Two helices against a charged groove: designing a minibinder for an LprI family protein

The surface this binder covers is helical and crowded with charge. One stretch is mostly acidic, another is rich in lysine and arginine, and between them lie greasy patches of leucine, valine and tyrosine. It belongs to a lysozyme inhibitor LprI family protein from Paraburkholderia, and the binder is a 70-residue minibinder that lays two helices across it. Everything here, structures and outcomes alike, is computed; nothing was measured in a laboratory.

Target: MKRTLMMCMLGLALSQGARAETSAQYAACRERAGSNAVQVDLCIEKELAVQDTRLNEVYGKLAHQYAKDPAQRKALKTEELAWLKDRDSECQTKDGTGGTRPDCELDKTDSRATELGSRLSQ
Starting design: SEEKAELLVRLMLAKIRYERRKQQYYSFLQSDQNSGGGDDDDDDDFDYLFEQVAEKKSQITEVILKLLEA

In the starting model, binder helix 1 does most of the work. V9, M12 and L13 cover target V38, D41 and L42. R17, R20 and R21 pair with target acids D41, E45, D52, D88 and E105, and F28 sits over target Y59, K77, E80 and L81. On helix 2, D45 pairs with target K77, Y48 hydrogen-bonds to target D88, and L49 rests on target L81 and L84. Each design below is compared with the best design so far.

The first design carries L13W and D32E, both on helix 1. It scores below the starting design, which stays the best so far. W13 keeps L13's contacts with target D41 and L42 and adds E45, while E32 trades a salt bridge with target K77 for one with R73. Meanwhile V9 loses V38 and R20 loses its salt bridge with D52. Perhaps the bulky tryptophan disturbs its neighbours, but the two mutations can't be separated.

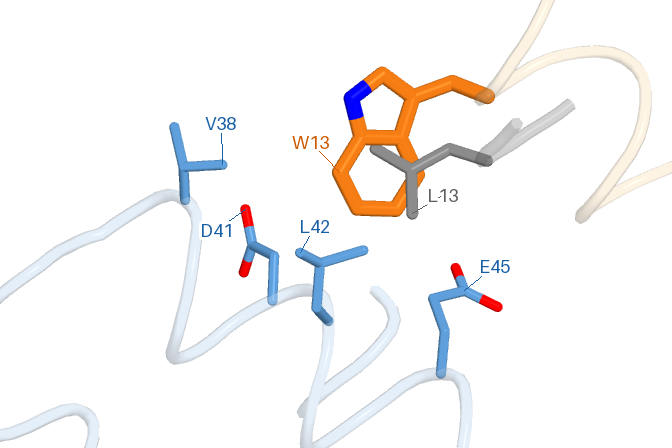
L13W on the binder, with the old side chain in gray, the new one in orange and target residues V38, D41, L42 and E45 in blue. Each close-up shows one of several predicted models, with close polar atoms joined by dashes; some don't hold up in repeat predictions, and the text doesn't count them.

Next come D45R and Y48F on helix 2. The modelled interaction gets much weaker, and the starting design is kept. D45 had paired with target K77 and Y48 had hydrogen-bonded to target D88. The new complex isn't predicted reliably enough to read fresh contacts, but arginine would put positive charge near K77, and phenylalanine has no hydroxyl to offer D88.

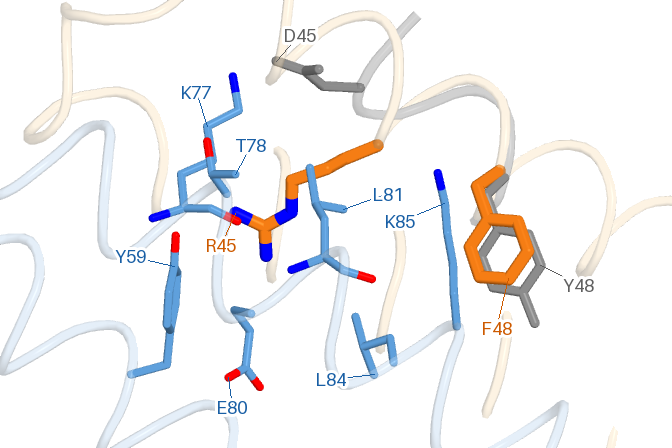
Y48F and D45R laid onto the earlier design's pose, near target Y59, K77, T78, E80, L81, L84 and K85.

R17F and R20K change two neighbouring arginines on helix 1. This design falls far below the best so far, which is unchanged. R17 had paired with target D41 and E45, and R20 with E45, D52 and E105. The model gives no dependable replacement contacts. Phenylalanine carries no charge for those acids, a likely part of the loss; lysine keeps the charge, so its share is unclear.

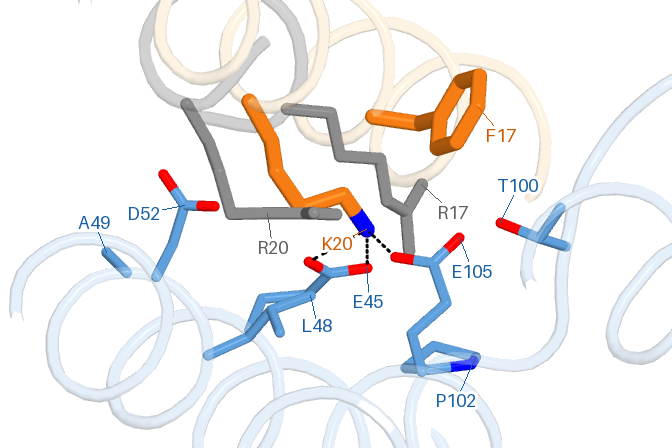
R20K and R17F beside target E45, L48, A49, D52, T100, P102 and E105.

Q24W on helix 1 is joined by D45Q on helix 2. The pair scores below the starting design, which remains the one to beat. W24 gains real packing on target D52, N56 and L84, where Q24 had only loose contact. Q45 still touches target L81 but loses the salt bridge with K77, probably because glutamine is neutral. F28 also loses its contact with K77.

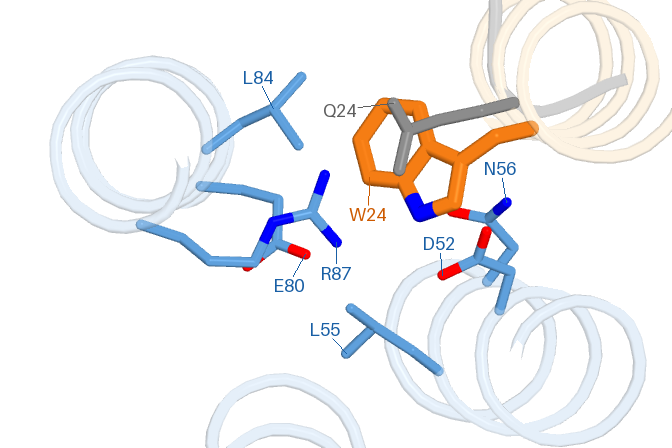
Q24W with target D52, L55, N56, E80, L84 and R87.

The next design has D32Y on helix 1 and F46I on helix 2. Again the predicted binding weakens, and the best design stays put. Y32 still lies against target K77 but can't form D32's salt bridge, having no negative charge. I46 loses the contact F46 made with the same lysine. New salt bridges from binder D39 to target K74 and from D45 to K85 don't make up the difference.

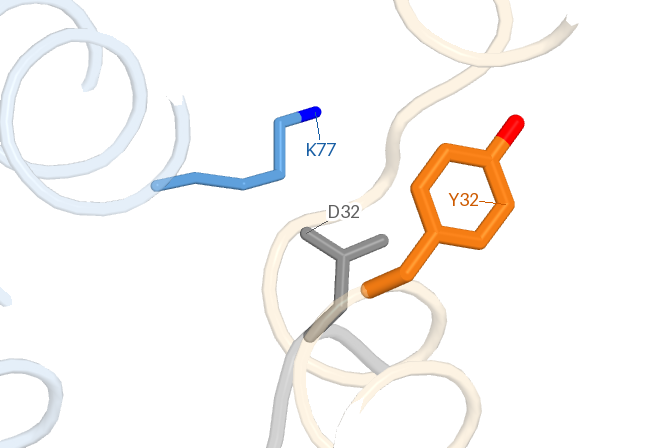
D32Y and target K77.

S31D adds an acid to helix 1, and D45E lengthens one on helix 2. The result is worse than the starting design, so neither is kept. D31 does gain a hydrogen bond to target Y59 and a salt bridge with R73. E45 on the binder, however, keeps only target L81 and loses K77; the longer side chain may not suit the spot. L49 also loses target L84.

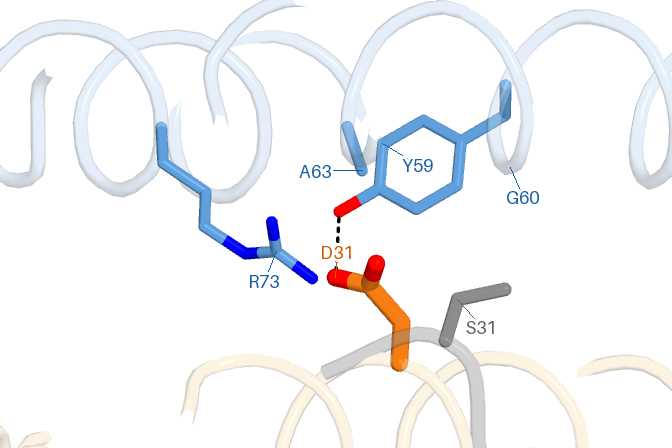
S31D with target Y59, G60, A63 and R73.

R17E and E55K each reverse a charge, on helix 1 and helix 2. The predicted interaction drops sharply, and the starting design is still ahead. R17 had paired with target D41 and E45, so glutamate there would probably meet repulsion. E55 only brushed target T97 and G98. The new pose is too uncertain to show what either side chain does.

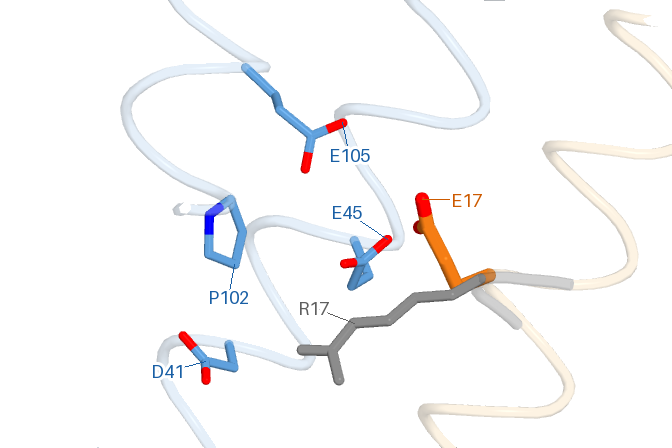
R17E laid onto the earlier design's pose, with target D41, E45, P102 and E105.

V9E sits near the start of helix 1, and G38S in the loop between the helices. This design scores above the starting one and becomes the best so far. V9 had rested on target V38; E9 hydrogen-bonds to target Q39 instead, a polar match that may help. S38 only grazes target K77, while binder D45 gains a salt bridge with K85. Which mutation matters more is unknown.

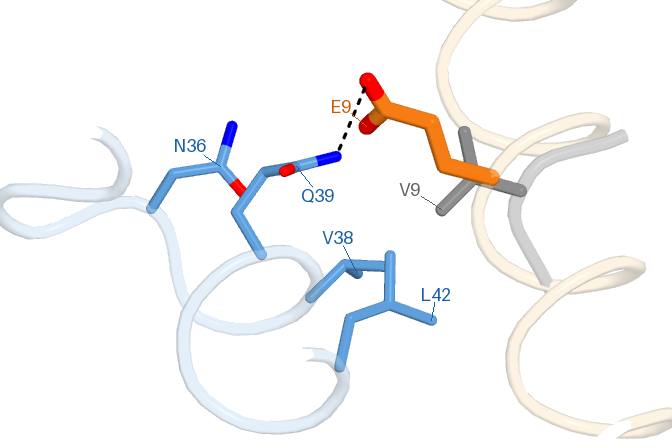
V9E near target N36, V38, Q39 and L42.

With E9 and S38 in place, E6A and K56N trim the outer ends of the two helices. The modelled interaction gets weaker, and the V9E/G38S design holds its place. E6 had been only loosely near target V38 and K56 near target T100; both contacts vanish. F28 loses target K77 and L81, and R17 swaps its salt bridge with D41 for one with E105. The contacts don't show which mutation causes these shifts.

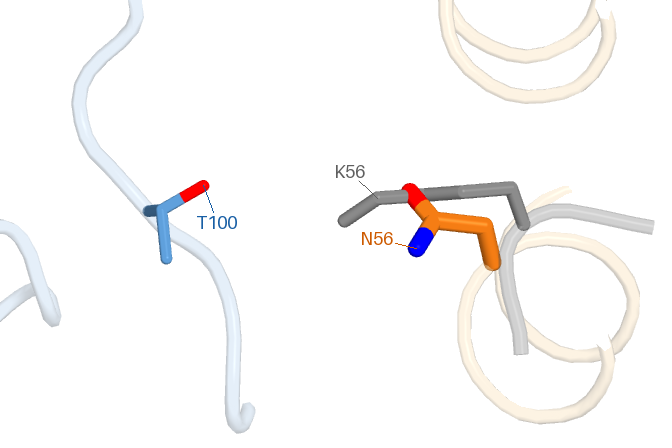
K56N and target T100.

A14I and L29I fall on helix 1 positions that don't touch the target. The design scores below the best so far, which is kept. Neither isoleucine reaches the target, yet E9 loses its hydrogen bond to Q39 and R20 its packing on D52. Extra bulk or a changed shape within the binder could be shifting the helix, though the contacts can't prove it.

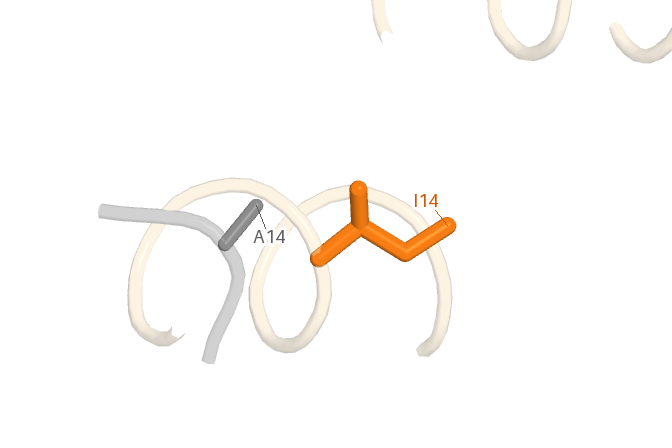
A14I on the binder, with no target residue close enough to be drawn.

R21I on helix 1 and L49H on helix 2 come next. The predicted loss is large, and the best design doesn't change. R21 had paired with target D88 and E105 despite sitting near the like-charged R87, and L49 had rested on target L81. Isoleucine can't pair with acids, and histidine is more polar than leucine, so either could hurt. The new pose is not reliable.

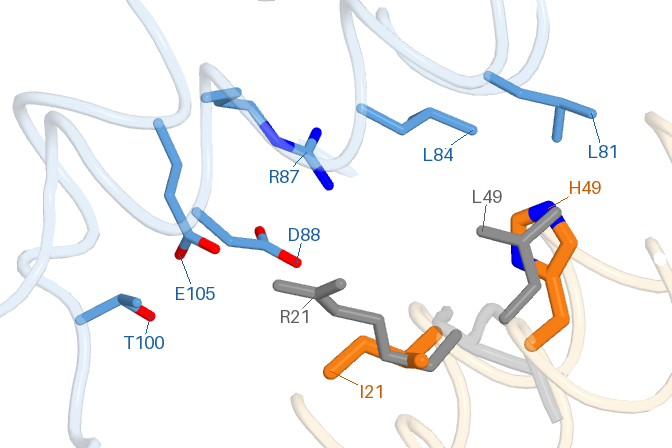
R21I and L49H with target L81, L84, R87, D88, T100 and E105.

R10L and Q24T are both on helix 1. Together they score above the V9E/G38S design, and the new pair is carried forward. L10 stays against target V38, as R10 did, with a side chain better matched to a greasy partner. T24 replaces Q24's loose contacts with a hydrogen bond and packing on target N56, and neighbouring Q23 also bonds to N56. R17 loses its salt bridge with D41, evidently an affordable cost.

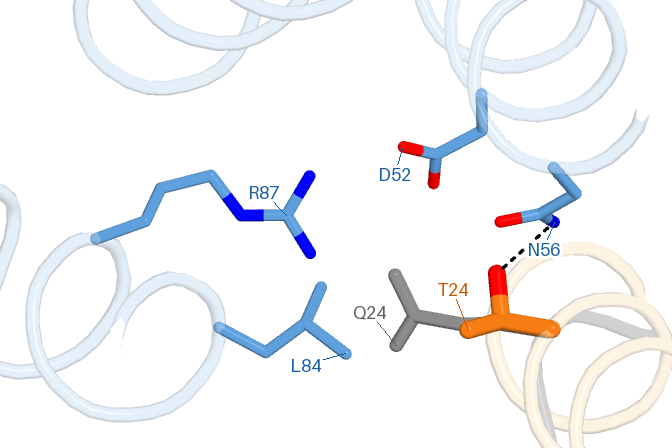
Q24T with target D52, N56, L84 and R87.

F28Y adds a hydroxyl on helix 1, and S38A removes one from the loop. The outcome is about level, so the best design stays as it was. Y28 gains a hydrogen bond to target E80 and contacts with N56 and L84, but gives up K77 and L81. T24 and Q23 lose their hydrogen bonds to N56, which may cancel the gain.

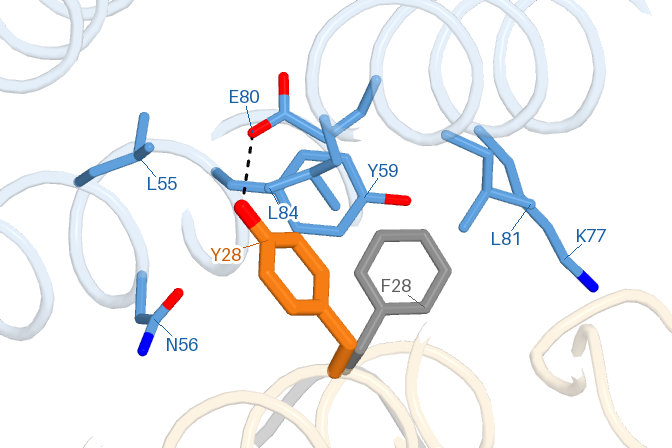
F28Y among target L55, N56, Y59, K77, E80, L81 and L84.

T24S shaves a methyl group from helix 1, and D39M puts a greasy side chain in the loop. This one ranks below the best so far, which stands. S24 keeps the hydrogen bond to target N56 but not the packing, plausibly for want of that methyl. M39, like D39, doesn't touch the target, and Q23 loses its bond to N56.

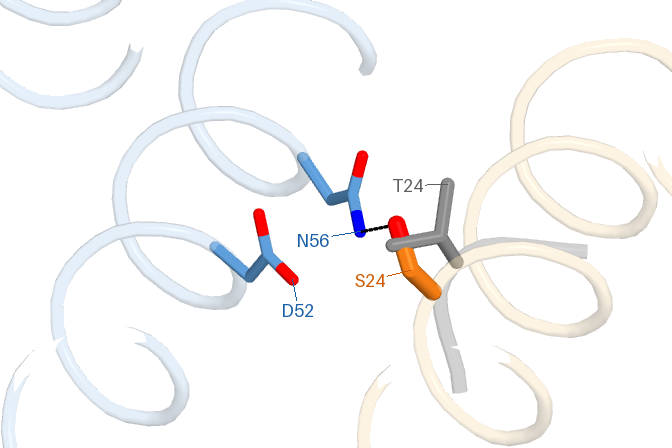
T24S with target D52 and N56.

E9L on helix 1 is paired with Y48R on helix 2. The modelled binding is far weaker, and the best design is retained. Leucine can't replace E9's hydrogen bond to target Q39, and arginine at 48 would bring positive charge towards target K85. Both are plausible causes, but the pose is too unsure to confirm them.

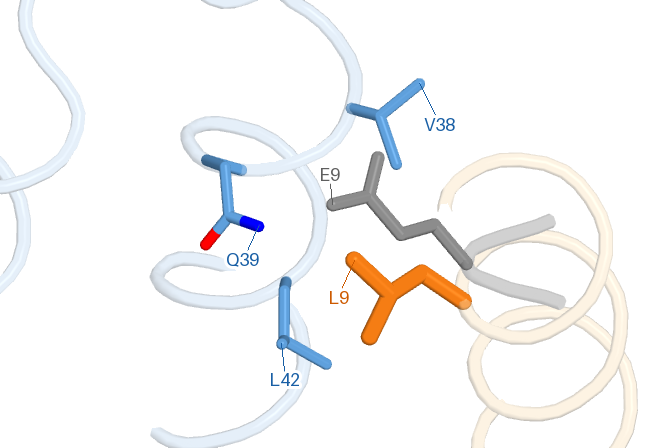
E9L near target V38, Q39 and L42.

F28N swaps an aromatic for a small polar residue on helix 1, and D39A removes a loop charge. The design scores above the best so far and takes over. N28 is only loosely near the target residues F28 had covered, and A39 touches nothing. Elsewhere, T24 gains target L84, F46 gains L81 and Y48 regains D88. The contacts don't say why losing the aromatic ring should be harmless or helpful.

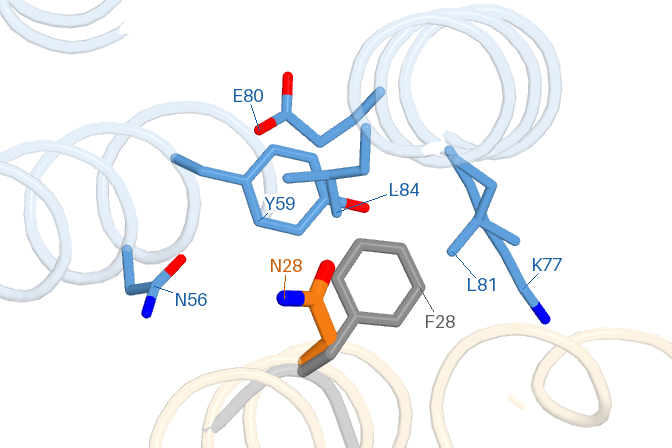
F28N with target N56, Y59, K77, E80, L81 and L84.

D45N and Y48W return to helix 2. The predicted interaction falls steeply, and the F28N/D39A design remains the best. D45 had paired with target K77, and asparagine lacks the charge to do so. Y48 had rested on target K85 and D88 and hydrogen-bonded to D88; the larger tryptophan may not fit there. No dependable new contacts emerge.

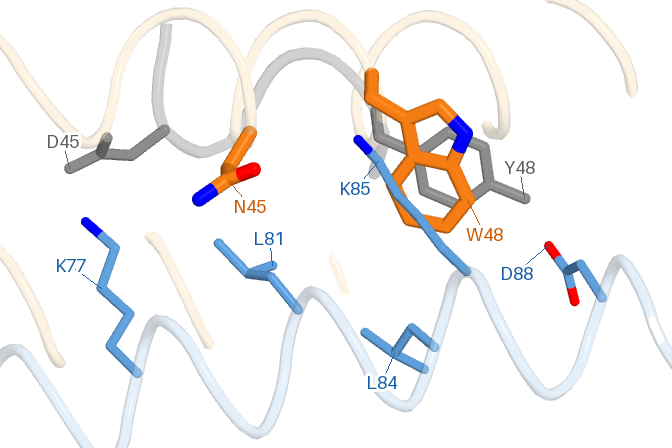
Y48W and D45N with target K77, L81, L84, K85 and D88.

D41E alters a loop acid, and E55K reverses a charge on helix 2. It scores far below the best design, which is not replaced. Neither original residue has a steady contact with the target, so the interface offers no explanation for such a large drop.

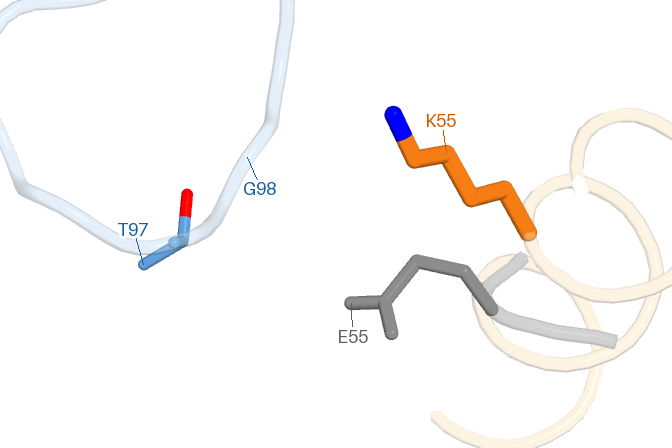
E55K near target T97 and G98.

The overall best is therefore the design carrying V9E, G38S, R10L, Q24T, F28N and D39A, predicted to be far better than the starting design.

Final design: SEEKAELLELLMLAKIRYERRKQTYYSNLQSDQNSGGSADDDDDDFDYLFEQVAEKKSQITEVILKLLEA

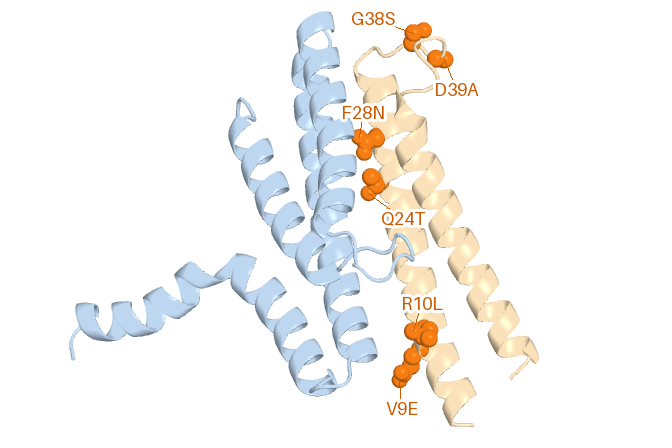
The whole final complex, with the target in pale blue, the binder in pale orange and the side chains that differ from the start as orange spheres.

What does this target want from a binder? Every design changed two residues at once, so these lessons are leanings, not proofs. Along helix 1, the predictions favor arginines at 17, 20 and 21, facing target acids D41, E45, D52, D88 and E105; every design that altered one did much worse. Near the start of that helix, they favor a polar glutamate at 9 for target Q39 and leucine at 10 against V38. Threonine at 24 suits N56 better than tryptophan or serine appear to.

Facing the target's basic patch, they favor aspartate at 32 and 45, near K77. Longer, neutral or reversed replacements at 45 all came with losses, as did glutamate and tyrosine at 32. Tyrosine at 48, beside K85 and D88, is best left alone: phenylalanine, arginine and tryptophan each appeared in a much weaker design. Position 28 is more forgiving, since tyrosine held level and asparagine came with a gain.

The things to avoid are losing or reversing charges that already have partners, and assuming that more contact means a better design: tryptophan at 24 gained contact in a design that still lost. Residues away from the interface deserve care too, because changes at 14 and 29, or at 41 and 55, came with losses the contacts don't explain.